Researcher: The target is a bacterial peptidyl-prolyl cis-trans isomerase. The site combines a hydrophobic patch with exposed strands and several acidic residues.

Target sequence: MKELPVDQGTRVTLHFALKFSDGEVIDSTFEKEPATLEIGDDNLPENFEAYLMGMKAGDRNSYEVPPEKAFGQHNPNNVQTFKRSEFSADMVLEKGVMISFADARQSELPGVVSRVEGDQVEVDFNHPLAGRTLTFEVEIIDVEPVGQSH

Starting nanobody: EVQLVESGGGLVQPGGSLRLSCAASGRVFIITDMAWYRQAPGKGRELVAGIGLLLLKEYADSVKGRFTISRDNAKNTLYLQMNSLRPEDTAVYYCAAATSPAGGGTPLKEEEYDYWGQGTLVTVSS

Co-folded model of the target and the binder:
């Protein structure tokens, strides 16, 4: 049981952390309760689940996850430049501020201010983690067969 | 400041379906965890379902198999597909969110969610 590798038909209890490449933590279970998932039940994206395969209770690894396996590639066509005058005068526009642009063509899509230069405001409509290589840190706590709850 | 806005509530017959949505807006952040909570009249607020940044999901036993939580990370939008609705599902449904680095893995405790919507009423009655 405790030597059972992660595979199809297993339930896995694990700690994980998701980090930027510089080590900044995005999400982590290590300070809290571990997570439990069943392999193949859509609780973890397939690309992340694949990193767990073959690991055993007590194993700890760190994986570099390229954008195509994480939150996708950054698409420069999803970056648009606006004039400051297109925003309300009292709106704070600085890098990292998320705005909703209520344009008939772009209605209701959130975007993140990525650059402000003079009267030019660049807004990025990609996912905040798109284009990023991430670190996926994993520690397997327990592996058990699915359907054994006794 | 982050604002969460729920929609999709309403009156529905037992056995019916509803789809709830929750849109996040405001200052940009990485939303790590989102959840649906509900509160029936005279009852405490309880977790319905939670979902993490890596799509790890948790469901209350009372809704497992009937409700499906999902999120669109690109839109910072949370969904709850509610099928096979029962009168005991009648409640105000609240969207909750935790941001990086405050969040953790699933499950989070109720007090670890920093942002809450105003709720949307779901009534299941014949």
């Amino acid at each position: 049981m405790k030597e059972l590798p992660v595979d199809q038909g297993t339930r896995v209890t694990l700690h994980f952390a998701l980090k930027f490449s510089d080590g900044e933590v995005i999400d982590s279970t290590f300070e809290k309760e571990p997570a439990t998932l069943e392999i193949g039940d859509d609780n973890l994206p397939e690309n992340f689940e694949a990193y767990l395969m073959g690991m055993k209770a007590g194993d700890r690894n760190s994986y570099e996850v390229p954008p195509e396996k994480a939150f996708g590639q950054h698409n420069p066509n999803n970056v648009q430049t606006f004039k400051r005058s297109e925003f309300s005068a009292d709106m704070v526009l600085e890098k990292g501020v998320m705005i909703s642009f209520a344009d008939a063509r772009q209605s209701e899509l959130p975007g993140v201010v990525s650059r402000v230069e003079g009267d030019q405001v660049e807004v990025d409509f990609n996912h905040p983690l798109a284009g990023r290589t991430l670190t996926f840190e994993v520690e397997i706590i327990d592996v058990e067969p699915v359907g054994q709850s006794h | 400041e982050v604002q969460l806005v729920e929609s999709g509530g309403g009156l529905v017959q037992p056995g019916g379906s509803l789809r709830l949505s929750c849109a996040a807006s405001g200052r940009v952040f990485i939303i790590t965890d989102m959840a649906w909570y509900r509160q029936a009249p005279g009852k405490g607020r309880e977790l319905v379902a939670g979902i993490g940044l890596l799509l790890l999901k948790e469901y209350a036993d009372s809704v497992k198999g009937r409700f499906t939580i999902s999120r669109d990370n690109a839109k910072n939008t949370l969904y709850l597909q509610m099928n096979s609705l029962r009168p005991e599902d009648t409640a105000v449904y609240y969207c909750a969110a935790a941001t990086s680095p405050a969040g953790g893995g699933t499950p989070l405790k109720e007090e670890e969610y920093d942002y809450w919507g105003q709720g949307t009423l779901v009534t299941v009655s014949s």

Modeller: All structures and binding effects here are computed, not measured. Numbering is sequential along each chain. Substitutions are always in the binder, and each variant is compared with the parent, the best design so far.

Researcher: What does glutamine in place of Arg27 do?

Modeller: The predicted effect is neutral, so the parent stays. CDR1 loses its salt bridge to target Glu94, suggesting that this pairing is dispensable.

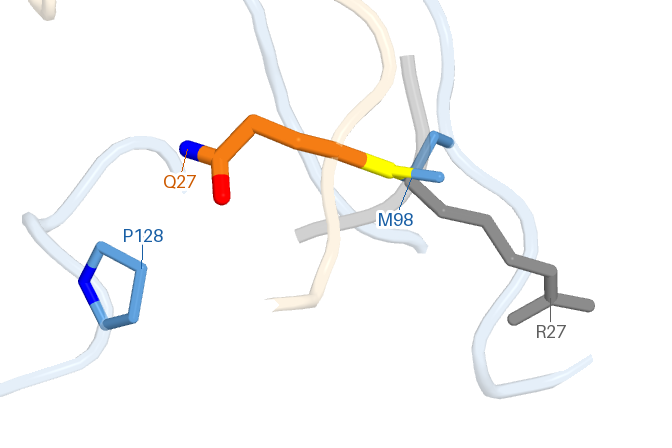
Glutamine (new, orange) in place of Arg27 (old, gray, overlaid), near target Met98 and Pro128 (blue). In every panel, a dashed line is a polar contact in that particular model; some don't hold up in repeat predictions, and the text doesn't count them.

Researcher: And phenylalanine in place of Arg27, with glutamine in place of Val28?

Modeller: The modelled interface deteriorates sharply. Val28 lay against target Met98, which polar glutamine may suit poorly, but no reliable pose shows the cause.

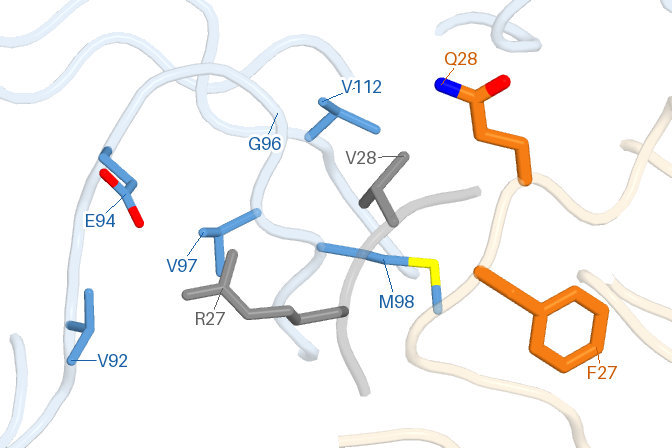
Phe27 and Gln28 overlaid on the parent's pose, near target Glu94 and Met98.

Researcher: Tyrosine in place of Thr32, and glutamate in place of Leu108?

Modeller: They are predicted to weaken binding. The old residues touched target Asp27 and Lys32, respectively. Tyrosine may be too bulky, though its placement is uncertain.

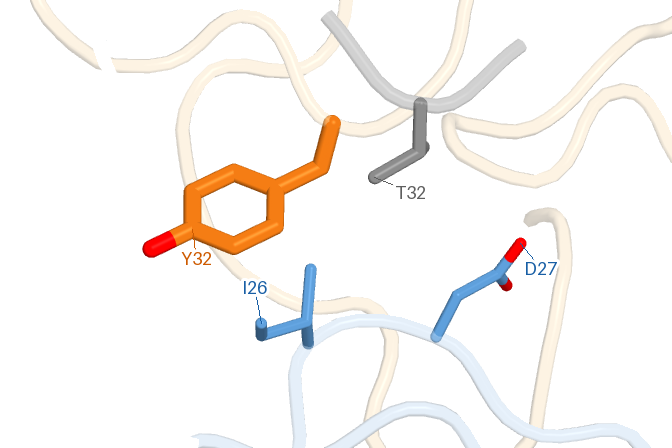
Tyrosine in place of Thr32, near target Ile26 and Asp27.

Researcher: What about isoleucine in place of both Leu55 and Ser100, valine in place of Pro101, and arginine in place of Gly103?

Modeller: The predicted effect is negative, and the pose unresolved. Isoleucine's side chain cannot reproduce Ser100's hydrogen bond to the target's Ile26 backbone, which may contribute.

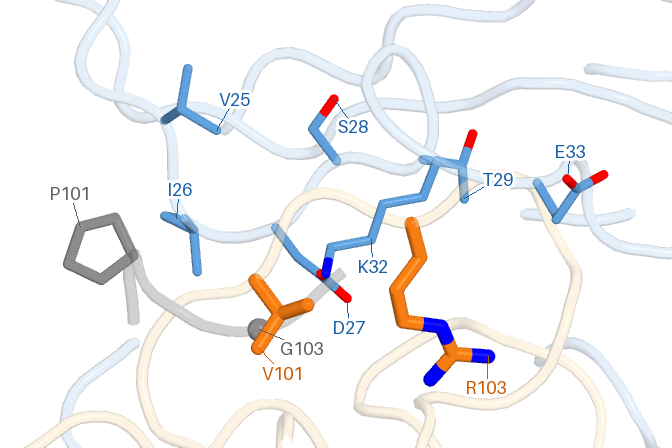
Val101 and Arg103 overlaid on the parent's pose, near target Val25 and Lys32.

Researcher: Phenylalanine in place of Thr106?

Modeller: The modelled interface improves, making this the parent. The CDR3 ring only grazes the target around Ala35, but binder Gly105 gains a backbone hydrogen bond to target Asp27, so the benefit may be indirect.

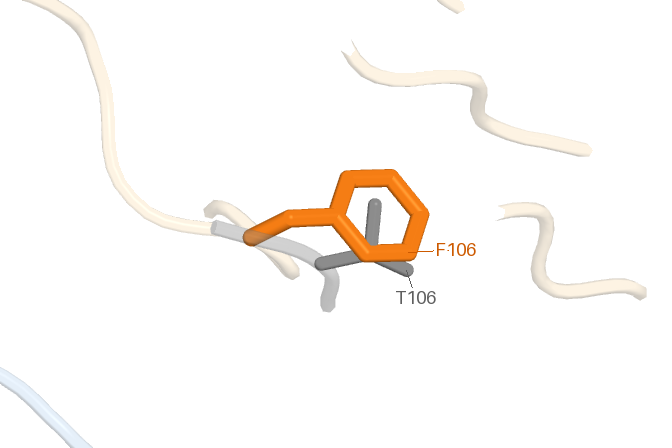
Phenylalanine in place of Thr106, with no target residue close enough to draw.

Researcher: Lysine in place of Arg27, tryptophan in place of Leu54, and tyrosine in place of Leu108?

Modeller: The predicted effect is strongly negative. In CDR2, Leu54 nestled among target Phe16, Leu44, Phe48 and Phe136. Tryptophan may overfill that pocket, although no dependable structure confirms it.

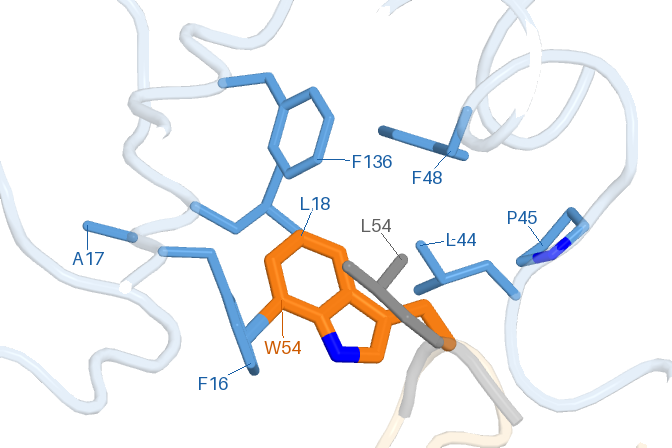
Tryptophan in place of Leu54, near target Phe16, Phe48 and Phe136.

Researcher: How about leucine in place of Gly26, lysine in place of Arg27, tryptophan in place of Leu53, and threonine in place of Leu55?

Modeller: Binding is predicted to weaken greatly. Leu53 rested on target Phe71 and Leu55 on target Pro45. Added bulk or polarity could disrupt that packing, but the new arrangement is unclear.

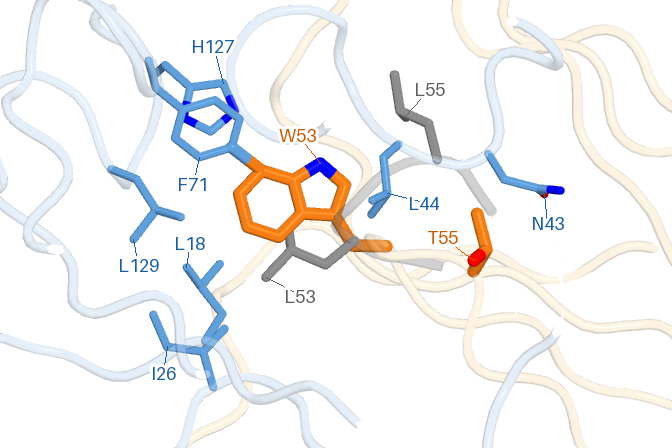
The substituted Trp53 and Thr55, near target Phe71 and Asn43.

Researcher: Alanine in place of Ile30, with phenylalanine in place of Leu53?

Modeller: The modelled interface deteriorates severely, leaving no trustworthy pose. Alanine probably sacrifices Ile30's packing against target Phe20, Ile26 and Leu129, while phenylalanine may crowd target Phe71.

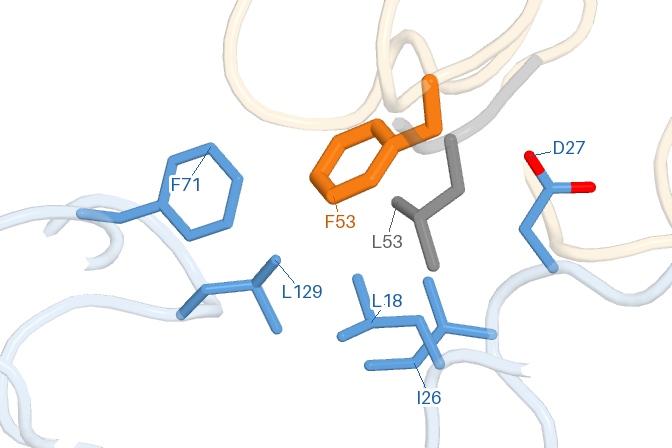
Phenylalanine in place of Leu53, near target Leu18 and Phe71.

Researcher: Valine in place of Thr32, arginine in place of Asp33, and lysine in place of Glu58?

Modeller: This is predicted to strengthen binding, and all three carry forward. Asp33 faced a like charge in target Asp27, whereas Arg33 forms a salt bridge with it. Val32 adds packing against target Ile26, and Lys58 makes no lasting contact. Charge reversal at 33 is a plausible cause, though not isolated.

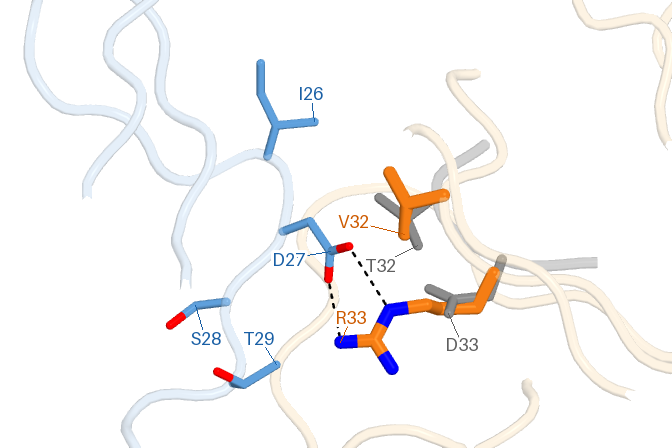
The substituted Val32 and Arg33, near target Ile26 and Asp27.

Researcher: Tryptophan in place of Ile30, threonine in place of Leu53, and tyrosine in place of Glu112?

Modeller: The predicted effect is heavily negative. The variant cannot be placed reliably, but it may spoil the aliphatic fit of Ile30 and Leu53 against target Leu129 and Phe71.

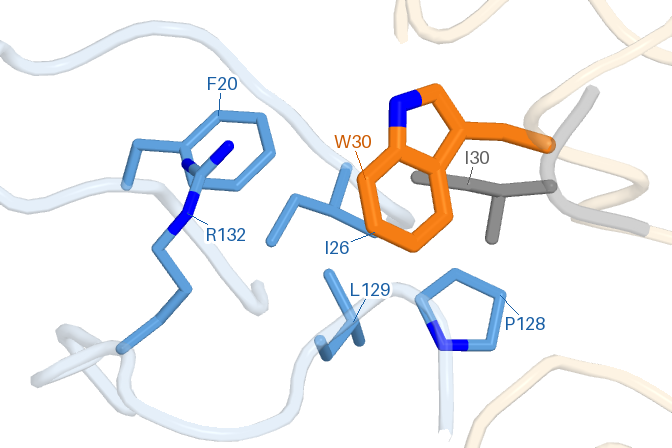
Tryptophan in place of Ile30, near target Phe20 and Leu129.

Researcher: What of arginine in place of both Gly52 and Lys57, tyrosine in place of Ser100, and glycine in place of Pro107?

Modeller: The modelled interface improves, and this becomes the parent. Where glycine made no stable contact, Arg52 reaches target Phe16 and forms a salt bridge with target Asp27. Arg57 adds a hydrogen bond to target Asn43. Tyr100 trades serine's hydrogen bond for one to target Glu24, and its ring covers target Phe20, Val25 and Ile26. Any of these could contribute.

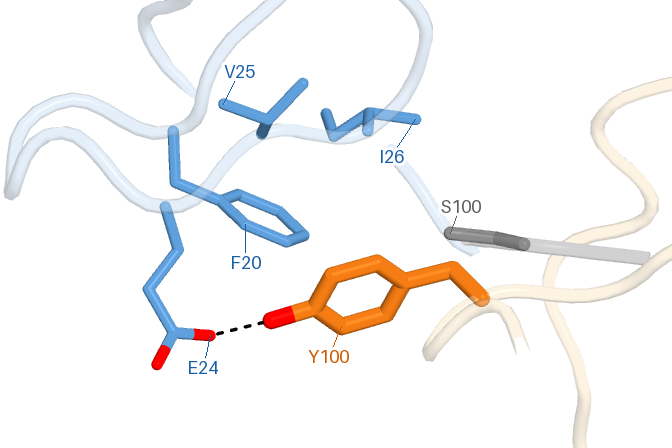
Tyrosine in place of Ser100, near target Phe20, Glu24, Val25 and Ile26.

Researcher: Phenylalanine in place of Gly26, and tryptophan in place of Tyr100?

Modeller: The pair is predicted to weaken binding. Phe26 touches target Met98 but loses glycine's backbone hydrogen bond to it. Trp100 bonds to the target's Val25 backbone instead of Glu24. Larger rings apparently fail to compensate for the original bonds.

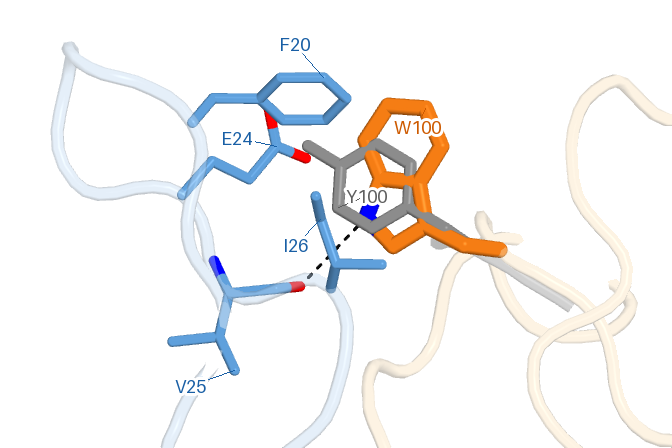
Tryptophan in place of Tyr100, near target Glu24 and Val25.

Researcher: Isoleucine in place of Lys58?

Modeller: The predicted effect is negative. In this parent, Lys58 has a salt bridge to target Glu33, which isoleucine cannot make. Binder Phe106 also loses packing against target Val25, Asp27 and Ser28, so the cost may extend beyond charge.

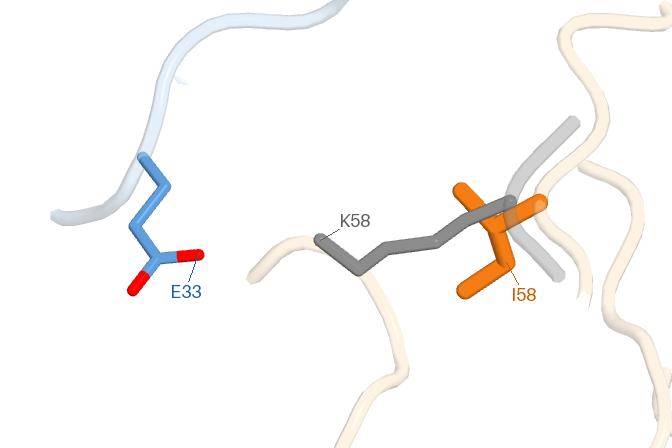
Isoleucine in place of Lys58, with target Glu33.

Researcher: Serine in place of Val28, isoleucine in place of Phe29, methionine in place of Val32, and arginine in place of Lys58?

Modeller: The modelled interface deteriorates drastically. Val28 met target Gly96 and Val112, and Val32 met target Ile26 and Asp27. Losing compact hydrophobic groups may matter, but without a credible pose that is conjecture.

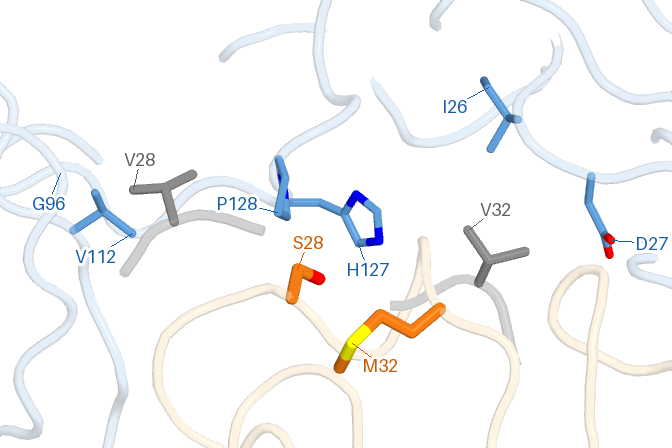
Ser28 and Met32 overlaid on the parent's pose, near target Gly96 and Ile26.

Researcher: Leucine in place of both Ile30 and Tyr100, with proline in place of Leu54?

Modeller: This is predicted to weaken binding greatly. The geometry is uncertain, but proline could underfill the hydrophobic pocket or distort CDR2, and Leu100 lacks the hydroxyl to bond with target Glu24.

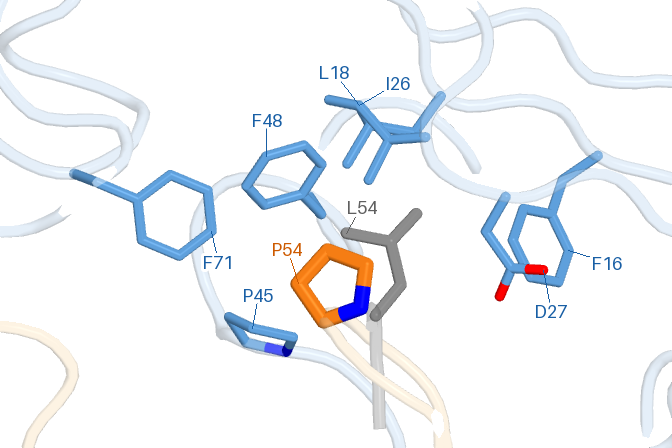
Proline in place of Leu54, near target Phe16, Leu18 and Phe48.

Researcher: Glycine in place of both Phe29 and Leu55?

Modeller: The predicted effect is positive, and both are kept. Position 29 still only brushes target Pro128, while 55 loses its packing against target Pro45. Binder Arg27 gains a hydrogen bond to the target's Lys95 backbone, but binder Leu56 loses one to target Asn43. These contacts do not readily explain the gain.

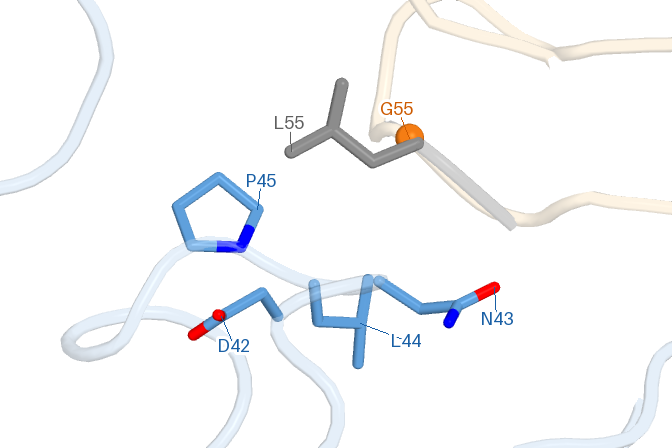
Glycine in place of Leu55, near target Asn43 and Pro45.

Researcher: Which design is best overall?

Modeller: That last variant, predicted to bind far better than the start. It carries Gly29, Val32, Arg33, Arg52, Gly55, Arg57, Lys58, Tyr100, Phe106 and Gly107.

Its sequence: EVQLVESGGGLVQPGGSLRLSCAASGRVGIIVRMAWYRQAPGKGRELVAGIRLLGLRKYADSVKGRFTISRDNAKNTLYLQMNSLRPEDTAVYYCAAATYPAGGGFGLKEEEYDYWGQGTLVTVSS

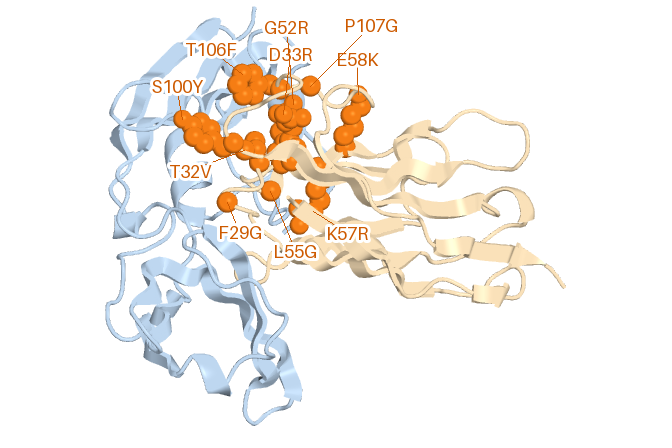
The final complex, with the target pale blue, the binder pale orange and changed side chains as orange spheres.

Researcher: What does this target want from a binder?

Modeller: The predictions favor an aliphatic core: Leu54 in the pocket around target Phe48 and Phe136, Leu53 against target Phe71, Leu56 against target Leu37, and Ile30 against target Leu129. Around it, they favor positive charge, with arginines at 33 and 52 facing target Asp27, and lysine at 58, although its salt bridge is absent from the final model. Tyr100 and Phe106 suit the surface around target Val25, while Gly26 and compact valines at 28 and 32 suit CDR1's contacts.

They argue against an acid facing target Asp27, reshaping binder positions 30, 53 and 54, or enlarging 32. Those warnings come from combined substitutions, so each position's share remains an inference.